Engineer: The target is a Fido domain-containing protein from Pseudonocardiaceae: MADWRYLTSAELIELSRPHGAGPVIKPEGLESAVAAPARTFGGDELYPDVADKAAALAYGVVKVHHPFMDGNKRTAAIGMLTFCYVNGFVPMITQSELVALIVLAARGDADQAAMAGFVRDRLS

The starting minibinder is: MRRKISRRSRERRVSDPRQNPRARRQAQPYVRVFVRILRRHGNSPEEIKRAARSFKYRMAFIFFF

Co-folded model of the target and the binder:
């Protein structure tokens, strides 16, 4: 049985500090974003693999909830990578790909499923 | 005509923390936090060492947002 490792609100805040992310302006939104990867529906995981889960976290931060005053894109990017690494997966996303993916998500031009597919194709 | 430098070569030079002292210094706080988080979650020392190296390369682009 898979024992997933989930990032906490405190850990996202820790990851946001080096880029001087603004204060958390939507604390319930931050809690919702970090909880999203573990969500179930009818007893089944809504996001069953690491790519689905990492995308749920990143999309939750950068598009759905926007919990920081500033730095949501950078925090979503680093949170997505860290989620993969903490669970033993190496995200082989190039620097340019990561920037593009997060910007498209922020604009609404890439949805969460597209983000998950992009990540899944680059896991080693 | 203008001289062309390979986009990938230029990106690697500019973004590689080991080849850019400013990017290297800016990446250090992220690596510290990252290592602490992975250790807290029970990742092994070897896994953390490998992950931190890989993570450093990705962090160089955080500054382009």
């Amino acid at each position: 049985m898979a024992d997933w490792r989930y990032l906490t609100s405190a850990e996202l805040i820790e990851l946001s500090r080096p880029h001087g992310a603004g204060p958390v302006i939507k604390p319930e939104g931050l809690e919702s974003a970090v909880a999203a990867p573990a969500r179930t529906f009818g007893g089944d995981e809504l996001y069953p693999d690491v790519a689905d889960k990492a995308a749920a976290l990143a999309y939750g931060v950068v598009k759905v909830h926007h919990p920081f005053m500033d730095g949501n894109k950078r925090t979503a990017a680093i949170g997505m990578l860290t989620f993969c690494y903490v669970n033993g997966f190496v995200p082989m996303i190039t620097q340019s790909e990561l920037v593009a993916l997060i910007v498209l998500a922020a604009r609404g031009d890439a949805d969460q499923a597209a983000m998950a597919g992009f990540v899944r194709d680059r896991l080693s | 005509m203008r001289r062309k430098i390979s986009r990938r070569s230029r990106e690697r030079r500019v973004s590689d923390p080991r080849q850019n002292p400013r990017a290297r210094r800016q990446a250090q706080p992220y690596v510290r936090v990252f290592v602490r988080i992975l250790r807290r979650h029970g990742n092994s020392p070897e896994e953390i060492k490998r992950a931190a190296r890989s993570f450093k390369y990705r962090m160089a682009f955080i500054f382009f947002f």

Where do they meet?

Analyst: Two binder helices cover a largely hydrophobic target surface around L15, I78, Y85 and V86, flanked by acidic E11 and E14 at one end and basic K73 and R74 at the other. All structures and binding effects here come from computation rather than measurement.

Engineer: Each variant mutates the incumbent, the best binder so far. Binder E11 hydrogen-bonds to target S96, and A51 touches target Y85. Is E11H+A51P less sticky?

Analyst: Yes, less sticky in the prediction. Binder H11 has no steady partner, and P51 keeps Y85 while binder S54 loses it. Proline may distort the second helix.

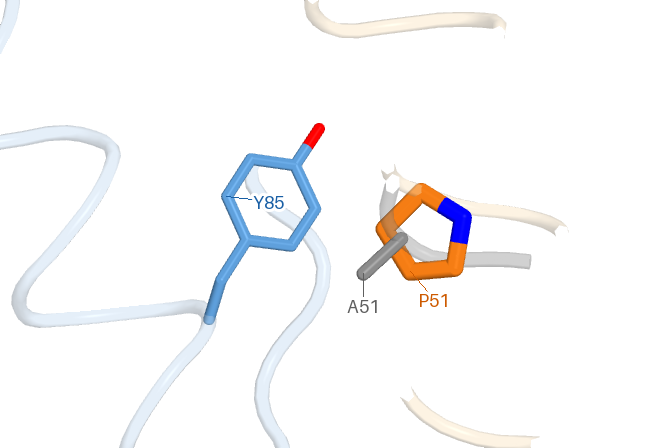
A51P beside target Y85, with the old side chain gray, the new orange and the target blue. In every panel, a dashed line is a polar contact in that particular model; a bond that most other predictions lack is treated as absent in the text.

Engineer: In that helix, F55 touches target I78 and Y85, and F61 target Q95 and V99. How does F55S+F61H compare?

Analyst: Its predicted affinity falls short. S55 loses I78 and H61 loses V99, suggesting poorer hydrophobic coverage.

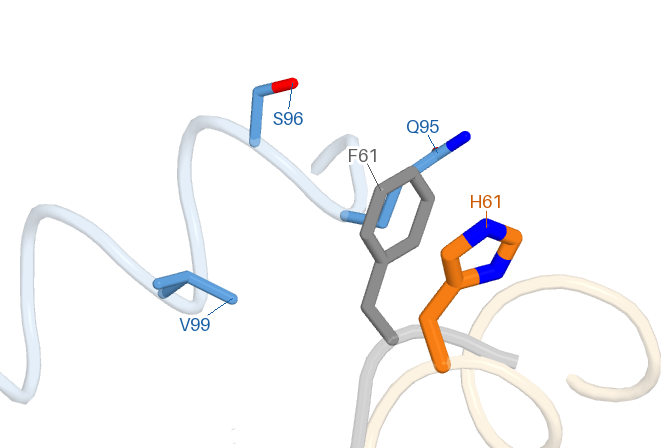
F61H with target Q95, S96 and V99.

Engineer: S54 hydrogen-bonds to target Y85, and Y57's backbone to target Q95. True or false: S54A+Y57L changes binding very little.

Analyst: True, as modelled, so the incumbent stays. L57 keeps the backbone bond and A54 still touches Y85, so serine's hydrogen bond looks dispensable.

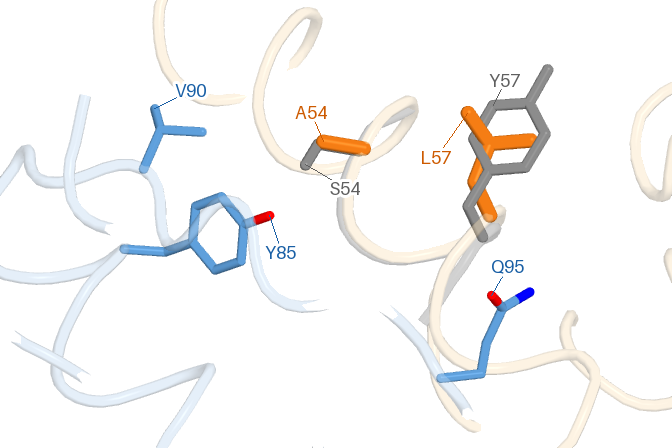
S54A+Y57L with target Y85, V90 and Q95.

Engineer: R58 bonds to the target backbone at P91 and I93, while F55 covers I78 and Y85. Does F55K+R58I gain or lose affinity?

Analyst: It is expected to lose. K55 keeps its partners and bonds to target T82, but I58 touches only target L81. Losing arginine's bonds or burying lysine's charge could be responsible.

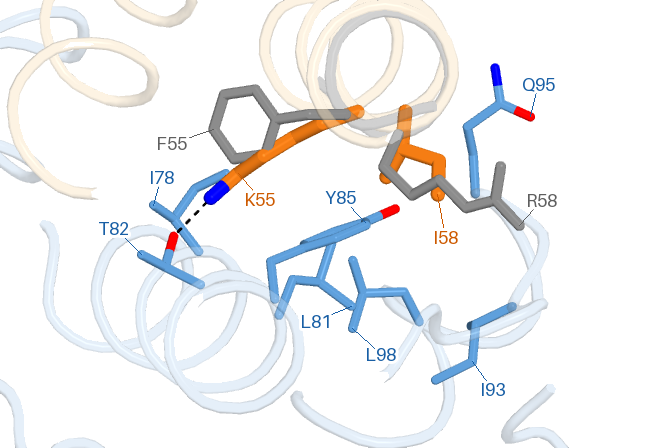
F55K+R58I with target I78, L81, T82, Y85 and I93.

Engineer: R36 forms a salt bridge with target E14, and terminal F65 nestles among target K73, R74, V99 and I102. Is R36L+F65E less sticky?

Analyst: No, predicted stickiness is about equal. Neither new residue holds a steady contact, so the old interactions appear expendable.

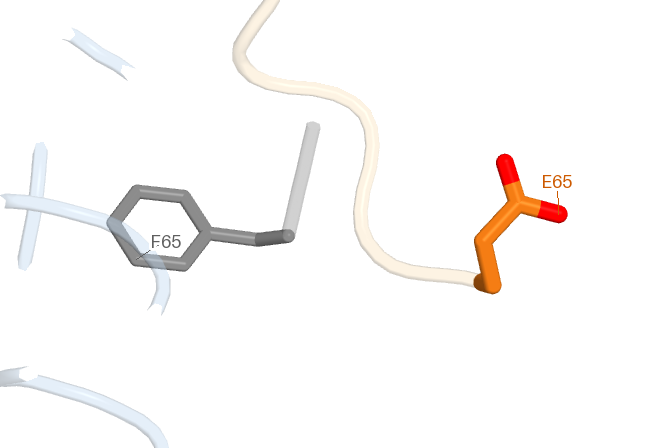
F65E, with the old binder overlaid on the new pose and no target residue close enough to draw.

Engineer: In the first helix, I37 touches target E11 and L15, and R40 pairs with target E11 and E14. How does I37W+R40Q compare?

Analyst: It falls far short in predicted affinity, and its placement is too uncertain to assign contacts. Tryptophan may crowd the site, while glutamine cannot form salt bridges.

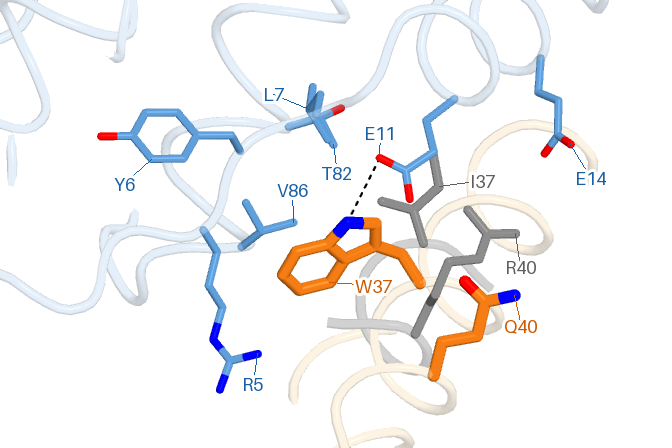
I37W+R40Q with target L7, E11, E14 and V86.

Engineer: F34 lies against target T82 and Y85, and F55 against I78 and Y85. True or false: F34Y+F55Q makes little difference.

Analyst: False; computed binding deteriorates. Y34 trades Y85 for I78, and Q55 trades I78 for target L81. Added polarity probably suits this greasy patch poorly.

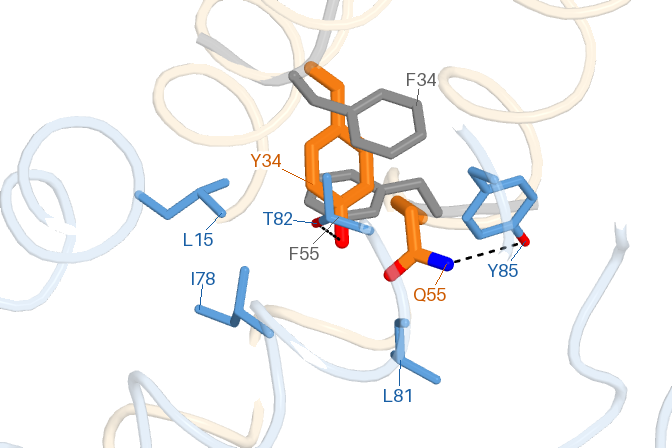
F34Y+F55Q with target I78, L81, T82 and Y85.

Engineer: Y30 touches target P18 and I78 and bonds to target H19; A51 meets Y85. Is Y30T+A51S a gain or a loss?

Analyst: A predicted gain in affinity, making it the incumbent. T30 gives up H19, S51 keeps Y85, and binder F55 adds target L81. The helices may settle better, though neither mutation alone earns credit.

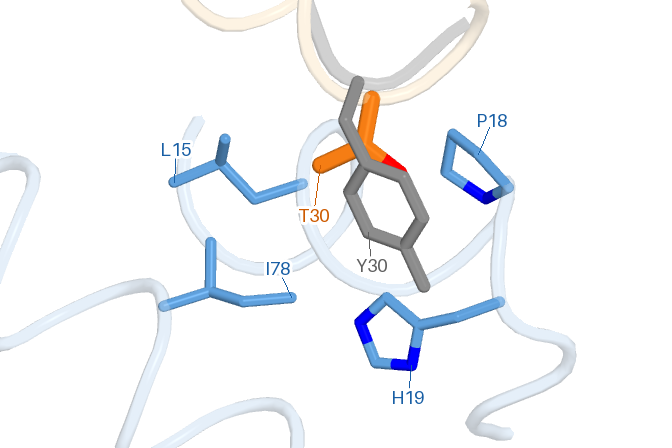
Y30T with target L15, P18, H19 and I78.

Engineer: Loop residue R18 has no steady partner, and F65 occupies the target patch around V99. Does R18N+F65W reduce stickiness?

Analyst: No, it is modelled as about equally sticky. N18 bonds to target Q95, and W65 exchanges target V103 for A77, apparently without net benefit.

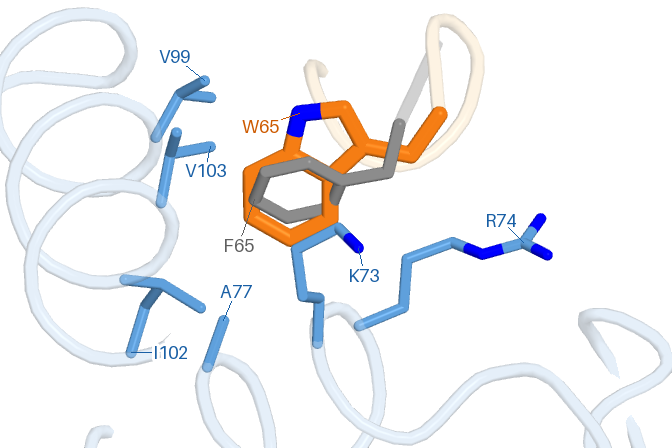
F65W with target K73, R74, A77, V99 and V103.

Engineer: L38 and H41 touch target V86, and H41 also bonds to target R5 and E11. Where does L38M+H41Y stand?

Analyst: Below the incumbent in predicted affinity. The binder shifts, and M38 keeps V86, but Y41 loses V86 and both bonds, bonding instead to target Y6's backbone. Tyrosine's hydroxyl may favor a poorer seating.

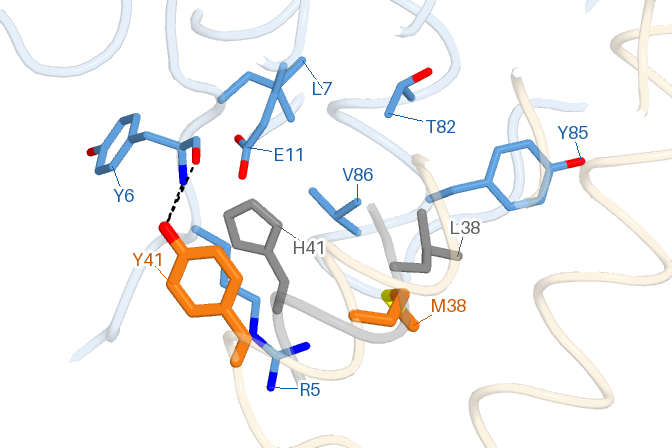
L38M+H41Y with target R5, Y6, E11 and V86.

Engineer: I37 meets target E11 and L15, and H41 target R5, E11 and V86. True or false: I37L+H41F changes little.

Analyst: True of predicted binding, although the binder shifts. F41 loses E11, while L37 adds target L7 and V86, perhaps compensating.

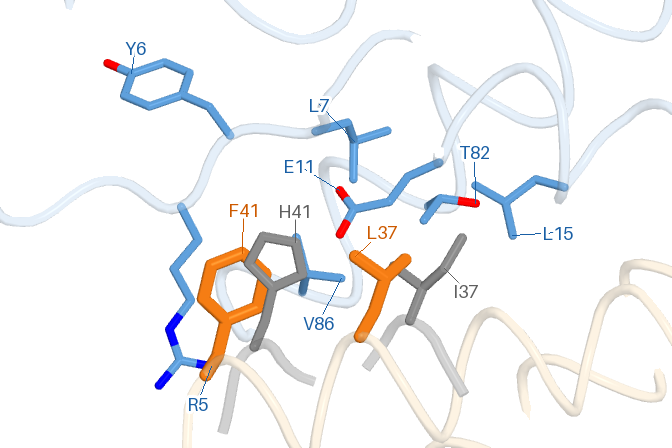
I37L+H41F with target R5, L7, E11, L15 and V86.

Engineer: I62 touches target R74 and A77, while F65 spans target K73, R74, V99, I102 and V103. Assess I62V+F65L.

Analyst: It is expected to gain affinity and becomes the incumbent. V62 swaps A77 for target I78, L65 releases V103, and binder T30 now bonds to target H19. Smaller hydrophobic side chains may allow a closer fit.

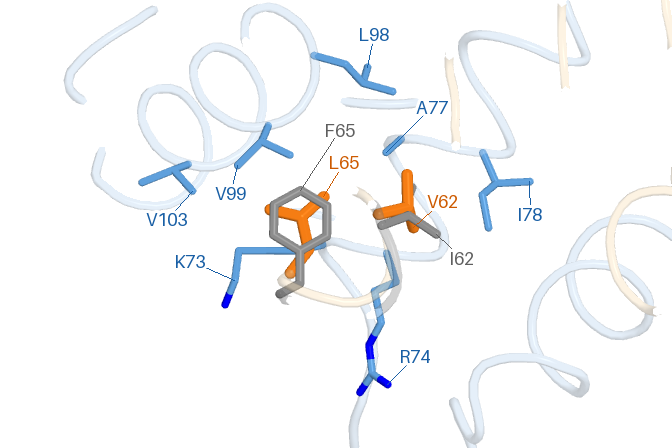
I62V+F65L with target K73, R74, I78 and V99.

Engineer: Q26 touches target H19, and S54 bonds to target Y85. Is Q26I+S54R less sticky?

Analyst: Yes, by prediction. I26 only grazes target P18. R54 spreads onto target V90 and M92, but binder positions 54, 55 and 58 lose their hydrogen bonds to Y85, possibly through crowding.

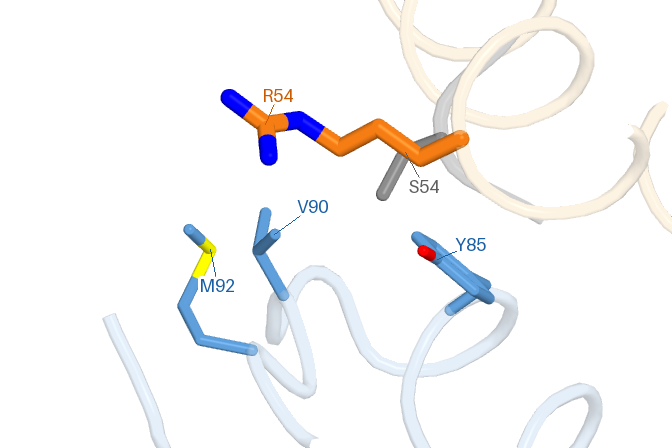
S54R with target Y85, V90 and M92.

Engineer: How does S54R+F63A compare, replacing that Y85-bonded serine and a phenylalanine without steady target contact?

Analyst: Its computed affinity falls short. A63 stays unengaged, R54 touches only target V90, and the same Y85 bonds disappear. The shared arginine is the likeliest cause.

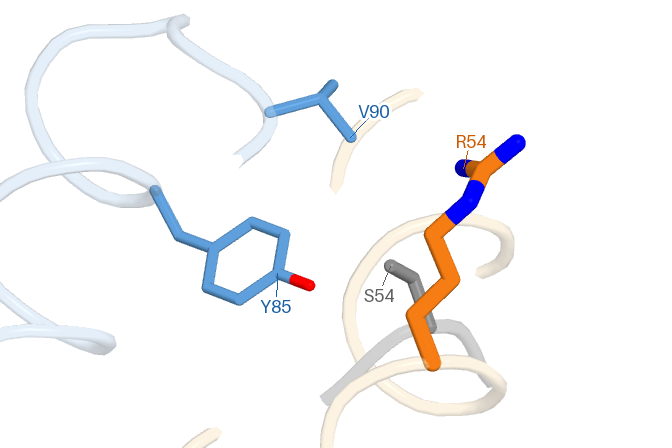
S54R with target Y85 and V90.

Engineer: L38 rests on target Y85 and V86, and F61 on target Q95. True or false: L38M+F61Y hardly alters binding.

Analyst: True, as predicted. Both keep their partners, and Y61 adds target S96. These conservative replacements probably preserve the fit.

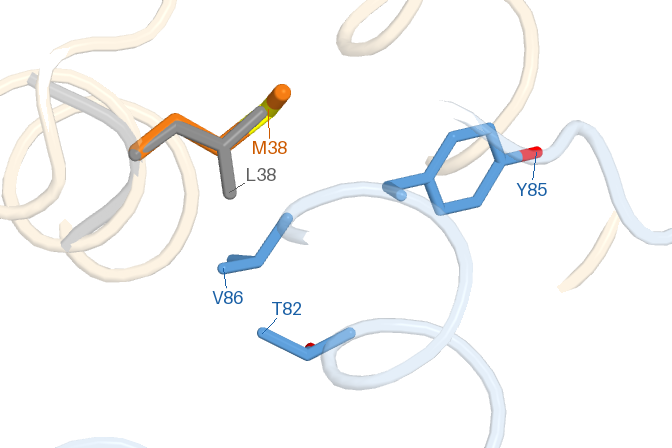
L38M with target T82, Y85 and V86.

Engineer: With Q26 against target H19 and F61 against Q95, does Q26I+F61Y gain or lose?

Analyst: Likely neither; modelled affinity holds. I26 adds target P18 and Y61 target S96, while binder T30 loses H19, perhaps an even trade.

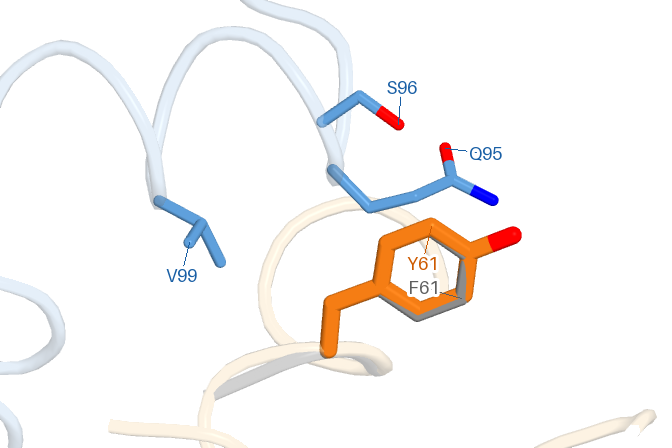
F61Y with target Q95, S96 and V99.

Engineer: R18 lacks a lasting contact, and T30 meets target P18, H19 and I78. Is R18Q+T30Y less sticky?

Analyst: No, about equally sticky in the prediction. Q18 stays free and Y30 keeps threonine's partners, so threonine itself may not explain the earlier gain.

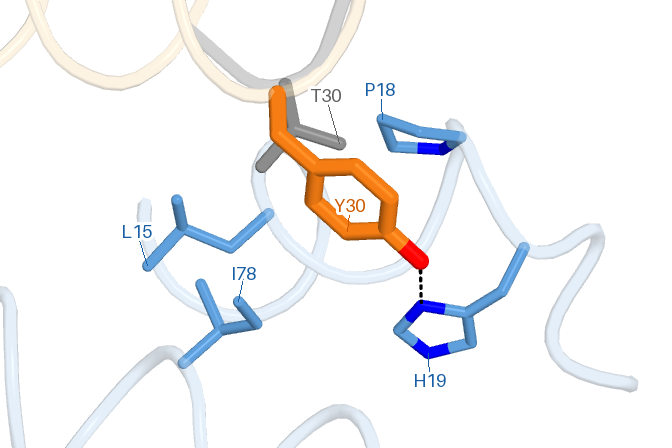
T30Y with target L15, P18, H19 and I78.

Engineer: Loop residue G42 brushes target R5, and R58 bonds to target Y85, P91 and I93. How does G42L+R58T compare?

Analyst: Its predicted affinity falls far short. L42 skims target Y85 and V86, and T58 reaches only target L81. Losing arginine's bonds probably hurts, and replacing glycine may strain the turn.

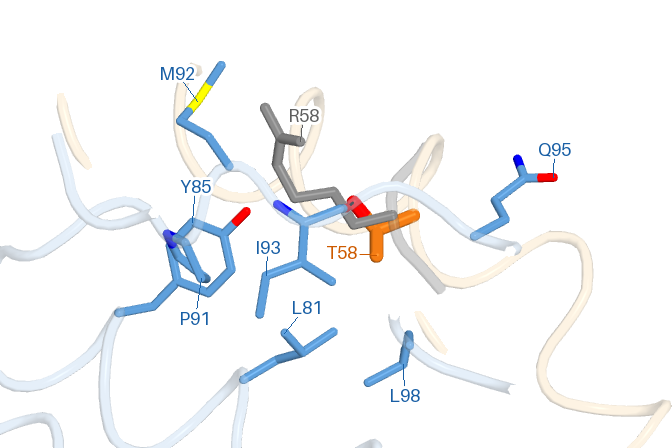
R58T with target L81, Y85, P91 and I93.

Engineer: Which design is best overall?

Analyst: The one carrying Y30T+A51S+I62V+F65L, with a confidently modelled interface and better predicted binding than the start: MRRKISRRSRERRVSDPRQNPRARRQAQPTVRVFVRILRRHGNSPEEIKRSARSFKYRMAFVFFL

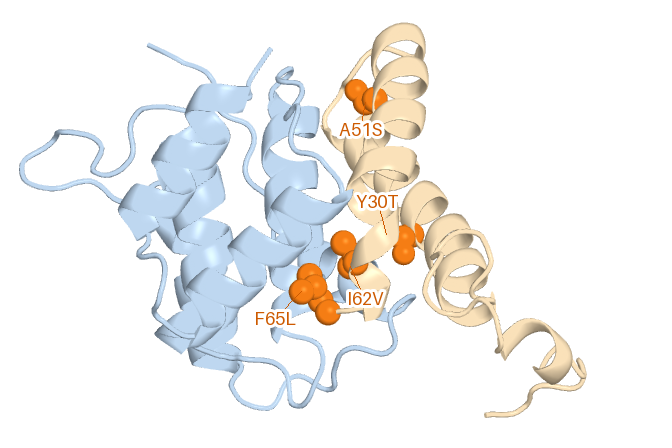
The final complex, with the target pale blue, the binder pale orange and mutated side chains as orange spheres.

Engineer: What does this target want from a binder?

Analyst: Paired mutations make single-position advice an inference, but the predictions favor hydrophobic F34, I37, L38 and F55 over target L15, I78, Y85 and V86. Around them, they favor R58 reaching the target backbone at P91 and I93, R40 facing target E11 and E14, and histidine or possibly phenylalanine at binder position 41. A small residue suits 54, and modest aliphatic ones suit 62 and 65, though 65 is tolerant.

They disfavor variants with proline at 51, polar residues at 55, arginine at 54, tyrosine at 41 or shorter side chains at 58. Above all, they argue against I37W+R40Q and G42L+R58T.